The starting design is a 78-residue minibinder with two helices, modelled against a plasmid pRiA4b Orf3-like domain-containing protein from Flavobacteriales. The structures and outcomes here all come from computation, with no binding measurements behind them.

Target sequence: MIYRLRVILDNDTDDDIFRDIEINKSANLEDFHNSITQSFGFEGNEMASFYLSDKEWNQGEEISLFDLGDIGQTNRLMSDVLMESEINNDNNRIIYVYDFLNLWTFLIELVEIVELNSGVNYPNLIFSKGQIPSTVPEKKFKAEKRFDEENEDDELGNYNEYDDFYN

Starting sequence: MSSSEIRKIFRKQAREAVAEIEKEFAERAEYLEEKYGKEFVAKMKFVVIWEVQKGFFRAFWEETKGKRREISRRVRRR

In silico complex, binder last:
Amino acid sequence: MIYRLRVILDNDTDDDIFRDIEINKSANLEDFHNSITQSFGFEGNEMASFYLSDKEWNQGEEISLFDLGDIGQTNRLMSDVLMESEINNDNNRIIYVYDFLNLWTFLIELVEIVELNSGVNYPNLIFSKGQIPSTVPEKKFKAEKRFDEENEDDELGNYNEYDDFYN
Amino acid sequence: MSSSEIRKIFRKQAREAVAEIEKEFAERAEYLEEKYGKEFVAKMKFVVIWEVQKGFFRAFWEETKGKRREISRRVRRR
Repeated sequence: MIYRLRVILDNDTDDDIFRDIEINKSANLEDFHNSITQSFGFEGNEMASFYLSDKEWNQGEEISLFDLGDIGQTNRLMSDVLMESEINNDNNRIIYVYDFLNLWTFLIELVEIVELNSGVNYPNLIFSKGQIPSTVPEKKFKAEKRFDEENEDDELGNYNEYDDFYN
Repeated sequence: MSSSEIRKIFRKQAREAVAEIEKEFAERAEYLEEKYGKEFVAKMKFVVIWEVQKGFFRAFWEETKGKRREISRRVRRR
């Protein structure tokens, strides 16, 4: 069975910003995290967490992307948690935060459970509306870089591909 | 104040707090690394930064509590 989830940027702009993603219910939360970051065009190299939620979007248990080692918190890890264990028709809301410095926060709802389509590779982005507001100054002068339409090479020349601002 | 404005304030505060933590660890690096080892000190710094960042998220989430219900309801109608 396939989960259809709507991933909504928690933002106060006039236009809604969201993605609809299909993913196998037996995928783990790290797989889901990767599909979210790819669907919004994030690098995927920042700290991220899911928070279990109720119908009021109250913040519950944190399930984190990174292991803090022997001196950190004892959170469950995204790679160890199946989507179907935490998300279902009775508990259809979860919160996702990407990049705790920029606070990209997302309200996520399970919308529908459907049969697997053998002609489709999952996870699958089925709808996309809006763009993350720009907080990166280079967006203006990189818009003309030809990473282009059917590039001959797959090297896009992305300059910041994982600027560990910090560790 | 809008959710966007509140987010910008918390972003600024979180960045300033992280920068101060980095500075304090750097000022004590030789002492801490000699006493506890480089790997332990790096893990401790990461834990401190991570906990501070999560604290800013929690405060942001409480401050914007009423605003996100409106957003969710609006998009759900589509």

The binder's first helix meets the target loops around Asp10 and Asn102. Its second lays Trp50, Phe57 and Trp61 across a largely nonpolar surface, then runs on toward target Asp16 and Phe18. Mutations always refer to the binder. Each design is built on and compared with the reference, the best design so far.

Design 1 is F57Y/R58S. Phe57 rests against target Tyr51, Gln59, Val97, Phe100, Leu103 and Thr105, while Arg58 only grazes Gln59. Computed binding goes down sharply. Tyr57 keeps those neighbours and hydrogen-bonds to Gln59, Ser58 makes no lasting contact, and the first helix loses hydrogen bonds to target Asp12. A hydroxyl may be awkward in this mostly nonpolar site, though the serine could also contribute.

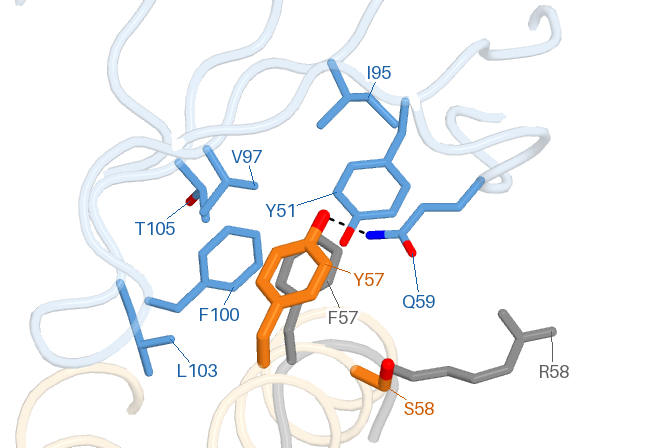
F57Y/R58S near target Tyr51, Gln59 and Phe100, with old side chains gray, new ones orange and target residues blue. These views use one predicted model apiece and draw its polar contacts as dashes; only those that persist from model to model count as bonds in the text.

Design 2 carries S4T/F46L. Ser4 has a backbone hydrogen bond with target Asp12, and Phe46 lies against target Met47, Leu68 and Asn167. It scores about level with the reference, which stays. Thr4 bonds to target Asn11 instead, and Leu46 just brushes Leu68, suggesting that the ring at 46 adds little.

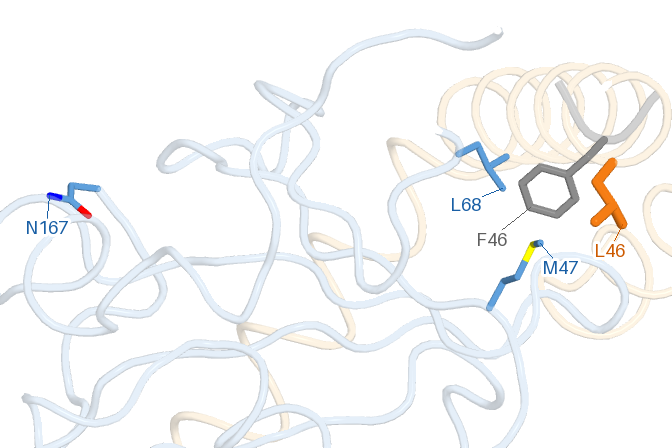
F46L with target Met47, Leu68 and Asn167.

Design 3 combines K43R/F57Y/K65R. Lys43 skims target Ile71, Phe57 occupies the site around target Val97, and Lys65 hydrogen-bonds to target Asn58. It is predicted to bind far more weakly, although Arg43 gains a salt bridge to target Asp70 and Arg65 keeps its bond. Tyr57 again reaches Gln59, this time losing target Thr105. As the mutation shared with design 1, it is the likeliest cause.

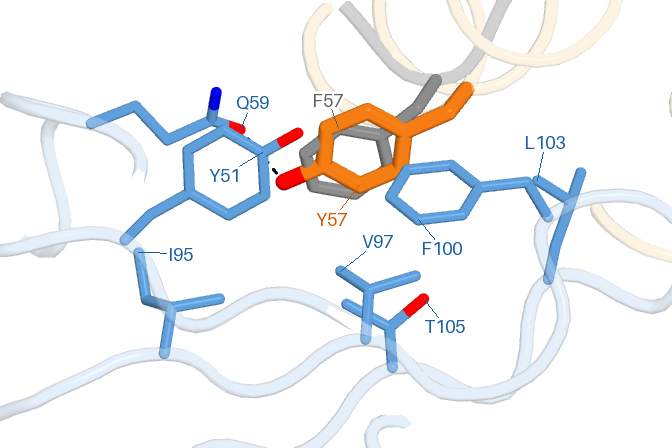
F57Y among target Tyr51, Gln59, Val97 and Thr105.

Design 4 is R7K/W61Q/R68S. Arg7 forms a salt bridge with target Asp10 and bonds to the backbones of Asp10 and Leu103. Trp61 covers target Asp10, Ile95, Thr105 and Leu107, and Arg68 leans on target Trp57 and Leu107. The design scores far below the reference. Lys7 holds only Leu103, Ser68 trades Trp57 for a bond to Asp10, and Gln61 keeps just the tryptophan's hydrogen bond to the Trp57 backbone. Lost nonpolar packing is a plausible reason.

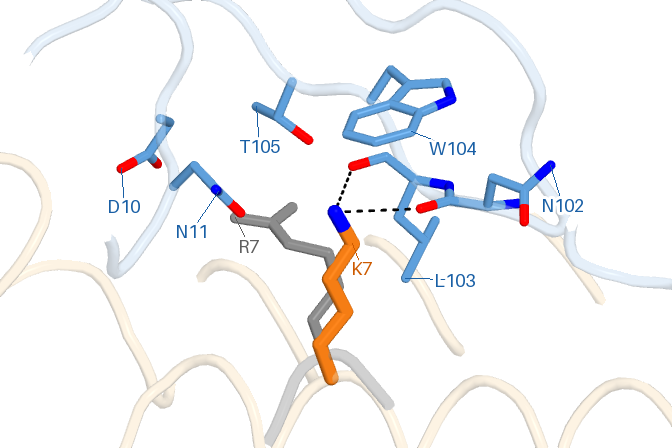
R7K beside target Asp10 and Leu103.

Design 5 makes K54Y/F57T/F60I. Lys54 pairs with target Glu62 and lies on Phe100, while Phe57 and Phe60 both touch target Leu103. Computed binding drops steeply, and the binder cannot be placed reliably, so its new contacts are unknown. Giving up a charge pair and two neighbouring rings may remove too much of the interface.

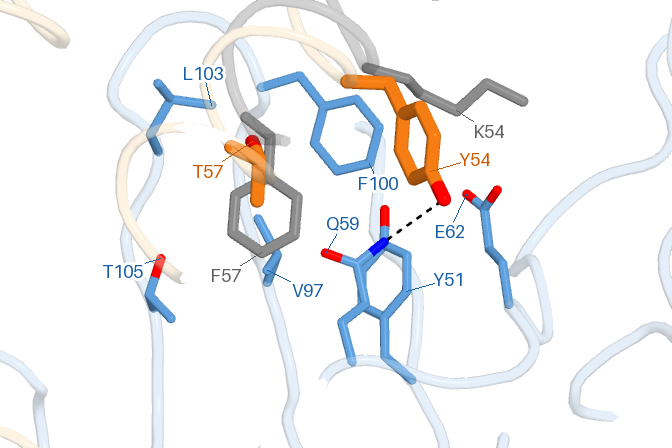
F57T and K54Y with target Tyr51, Glu62 and Phe100.

Design 6 is W61Y/R69K/R78Q. Trp61 spans target Ile95 and Leu107, Arg69 pairs with target Glu56, and Arg78 hardly reaches target Arg6. Computed binding is essentially unchanged, and the reference stands. Tyr61 keeps the backbone bond and packs against target Gln59, Ile95 and Thr105, so another aromatic seems able to serve here. Lys69 preserves the salt bridge. Gln78 bonds to target Asp16 and Lys129, while contacts with Asp12 are lost.

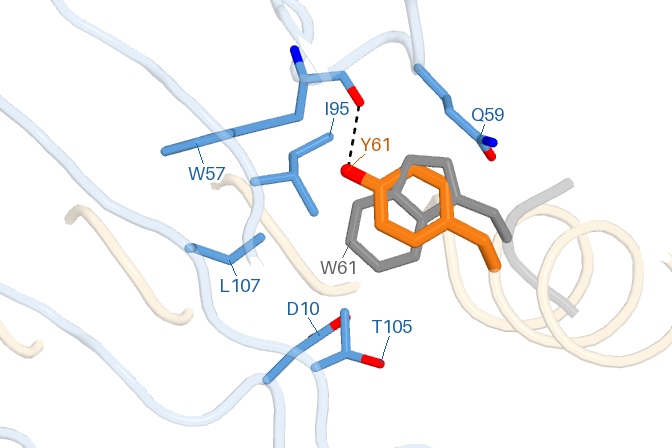
W61Y with target Trp57, Gln59, Ile95 and Thr105.

Design 7, R7F/R68G, replaces the arginines that bond to target Asp10 and lean on target Trp57. It is predicted to bind more weakly, and the binder shifts. Phe7 still touches target Leu103, but its ring cannot donate hydrogen bonds to the backbone. Gly68 has no side chain to pack and may loosen the helix. Either could account for the drop.

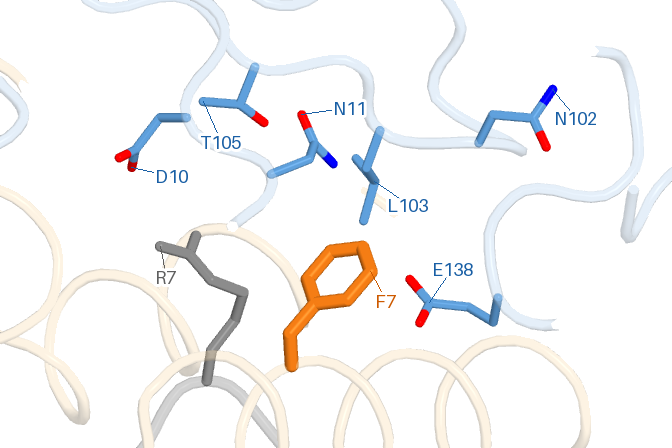
R7F near target Asp10 and Leu103.

Design 8 brings together R11E/F46G/F57M. Arg11 bonds to the backbone of target Asn102, Phe46 touches target Met47 and Leu68, and Phe57 sits between target Tyr51 and Phe100. The result scores well below the reference. In a shifted pose, Glu11 packs without the bond, Gly46 makes almost no contact, and Met57 misses target Tyr51 and Gln59. Flexible methionine probably fills the site less well than a ring, but the other mutations may share the cost.

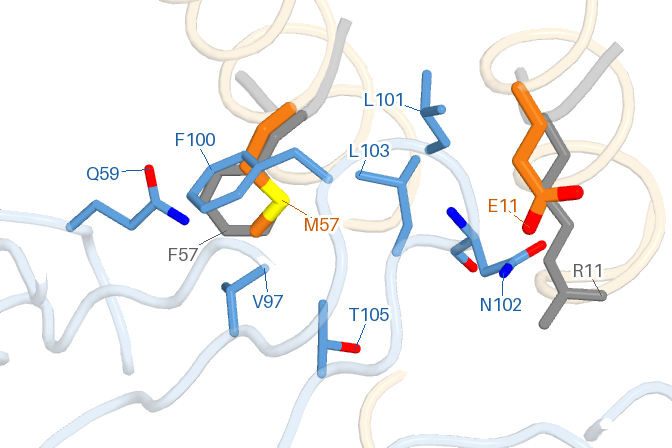
F57M and R11E with target Gln59, Phe100 and Asn102.

Design 9 is E51M/R69K/R78D. Glu51 hydrogen-bonds to target Gln73, Arg69 pairs with target Glu56, and Arg78 is nearly free. Computed binding holds about steady, leaving the reference in place. Met51 loses the bond and Asp78 finds no regular partner. The binder shifts, with Lys69 now pairing with target Asp16 while Val75 loses its backbone bond to target Arg6. Gains and losses may cancel.

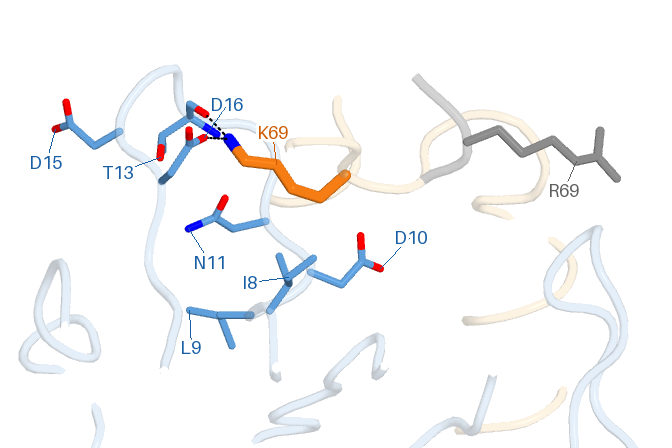
R69K near target Asp10, Thr13 and Asp16, with the old binder overlaid on the new pose.

Design 10 carries R7K/V47A/F60Y. Arg7 grips target Asp10 and Leu103, Val47 touches target Ile71, and Phe60 rests on Leu103. It is predicted to bind more tightly and becomes the reference. Lys7 keeps both backbone bonds without the salt bridge, Ala47 only skims the target, and the Tyr60 hydroxyl bonds to Asp10. That new bond may explain the gain, though it is not tested alone. The result also suggests that R7K was not the main problem in design 4.

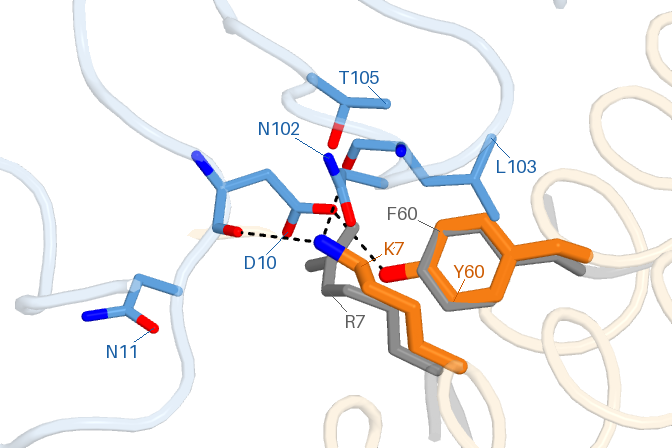
R7K and F60Y around target Asp10 and Leu103.

Design 11 is I71L/S72A. In the new reference, binder Ile71 contacts target Ile8, Trp57, Leu107 and Glu109, and Ser72 lightly touches target Arg6, Ile8 and Glu109. Computed binding goes up, and both mutations are kept. Leu71 settles against target Ile8, Asp10 and Leu107, while Ala72 takes over Trp57. The pair probably fits this nonpolar patch better, and both residues favor a helix more than those they replace.

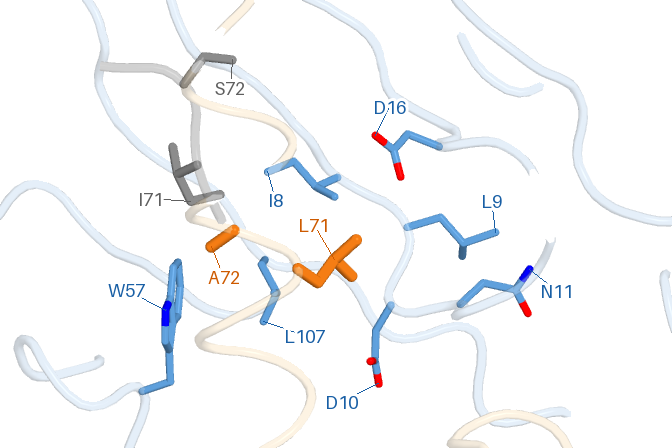
I71L/S72A near target Ile8, Trp57 and Leu107, with the old binder overlaid on the new pose.

Design 12 makes K43L/W50F. Lys43 lies on target Ile71, and Trp50 on target Met47, Ser64, Leu68 and Phe100. It scores about the same as the reference and is not carried forward. Leu43 still meets Ile71, and Phe50 retains Met47 and Leu68. A smaller ring appears sufficient here.

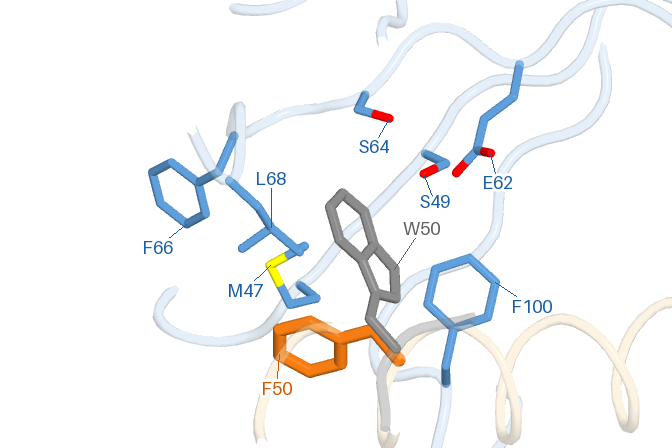
W50F with target Met47, Leu68 and Phe100.

Design 13 is R11Q/F57I/W61L. Arg11 holds the target Asn102 backbone, while Phe57 and Trp61 cover the stretch from target Phe100 to Leu107. Computed binding goes down. Gln11 still bonds to the backbone, but Ile57 loses target Gln59 and Thr105. Leu61 moves toward target Tyr51 and Val97, giving up its hydrogen bond and its contacts with Ile95, Thr105 and Leu107. Nonpolar character alone seems not to replace the breadth of the rings.

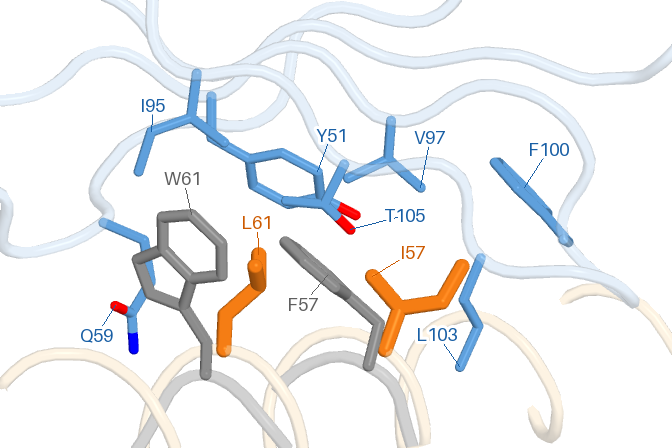
F57I and W61L with target Tyr51, Ile95, Val97 and Thr105.

Design 14 combines K8G/R11H/L71E. Lys8 has no regular target partner, Arg11 bonds to target Asn102, and Leu71 packs on target Ile8, Asp10 and Leu107. The design scores below the reference. His11 bonds to the target Leu101 backbone instead, and Gly8 stays out of contact. Glu71 reaches the target Asn11 backbone but loses the packing and puts a negative charge beside Asp10, so repulsion is a likely contributor.

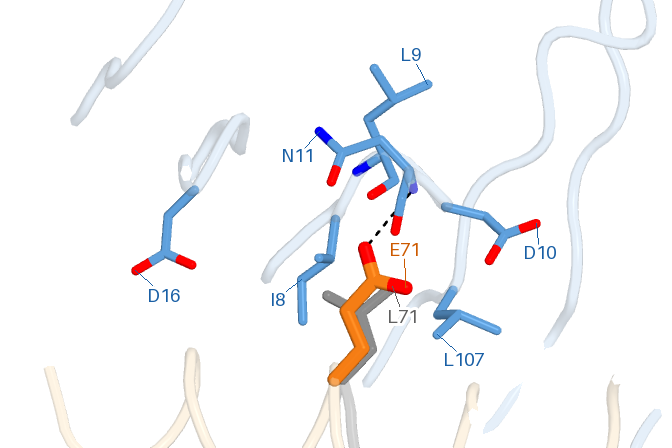
L71E beside target Ile8, Asp10 and Asn11.

Design 15 is S4F/R15L/R74Y. Ser4 bonds to target Asp12, Arg15 grazes target Asn160, and Arg74 forms a salt bridge with target Asp16. Weaker binding is predicted. Phe4 has little contact, Leu15 finds target Leu101, and Tyr74 offers Asp16 a hydrogen bond but no opposing charge. The lost charge pair may matter, as may the loss of binder Val75's backbone bond to target Arg6.

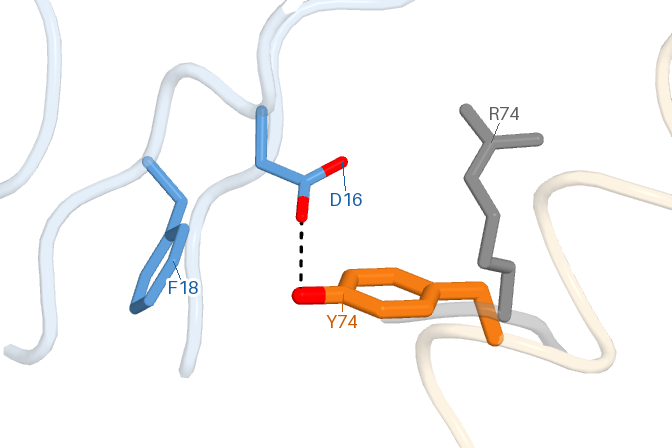
R74Y with target Asp16 and Phe18.

Design 16, K7Q/Y60A, changes two residues that hydrogen-bond to target Asp10, with Lys7 also bonding to target Leu103 and Thr105. Computed binding falls. Gln7 only brushes target Asp10 and Asp12, Ala60 loses contact, and binder Arg11 lets go of target Asn102. This supports a role for the hydrogen bonds around Asp10, without separating the two positions.

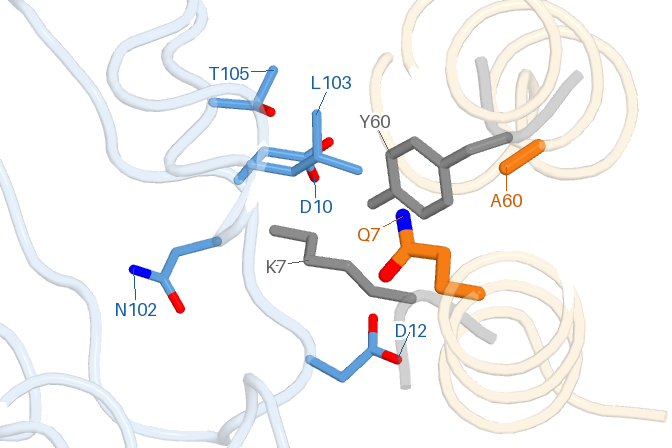
K7Q/Y60A near target Asp10, Leu103 and Thr105.

Design 17 is A14N/R69A/R78Q. Ala14 makes no lasting contact, Arg69 pairs with target Glu56, and Arg78 lies on target Phe18, close to the like charge of Lys129. It scores above the reference and replaces it. Asn14 bonds to the target Phe100 backbone and touches Leu101, while Ala69 gives up the salt bridge. Gln78 keeps Phe18 and bonds to Asp16 and Lys129. Relief of repulsion may help, but Gln78 made the same contacts in design 6 with no net gain, so Asn14 or the surrounding changes may matter as much.

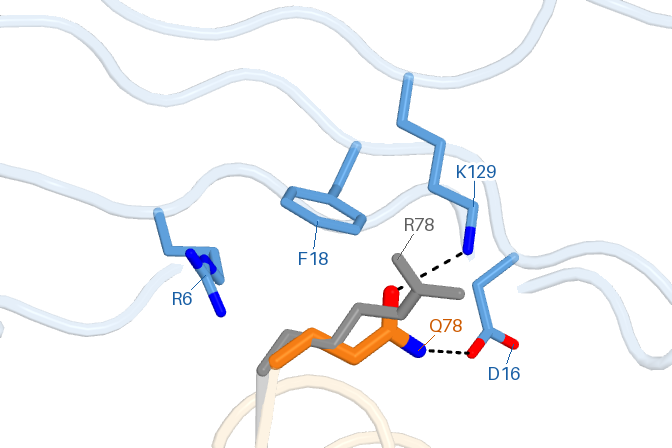
R78Q with target Asp16, Phe18 and Lys129.

Design 17 is the best overall, with a confidently modelled interface and far tighter predicted binding than the start. It carries R7K/A14N/V47A/F60Y/R69A/I71L/S72A/R78Q.

Final sequence: MSSSEIKKIFRKQNREAVAEIEKEFAERAEYLEEKYGKEFVAKMKFAVIWEVQKGFFRAYWEETKGKRAELARRVRRQ

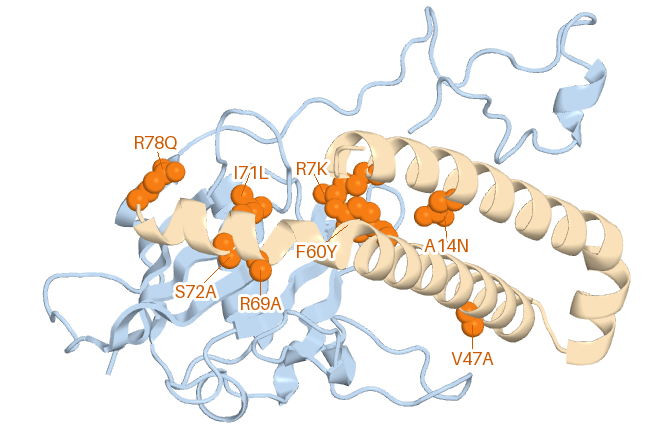
The final complex, with the target pale blue, the binder pale orange and side chains that differ from the start shown as orange spheres.

Because the mutations come in groups, preferences at single positions remain inferences. Against this target, the predictions favor phenylalanine at binder position 57, in the site lined by target Tyr51, Val97, Phe100 and Leu103. Every design that replaces it scores lower, even with tyrosine. They also favor an aromatic hydrogen-bond donor at 61, a long side chain at 68, and leucine and alanine at 71 and 72 against target Ile8, Leu107 and Trp57.

Around that core, the favored side chains supply hydrogen bonds: Lys7 and Tyr60 to target Asp10, Arg11 and Asn14 to the backbone of the target loop from Phe100 to Asn102, and Gln78 to target Asp16 and Lys129. Positive charges at binder 54 and 74 complement target Glu62 and Asp16, while binder positions 43, 46, 50 and 69 appear more forgiving. The predictions argue against nonaromatic residues at 57 or 61, against removing the donors near target Asp10, and against placing an acid beside it at 71.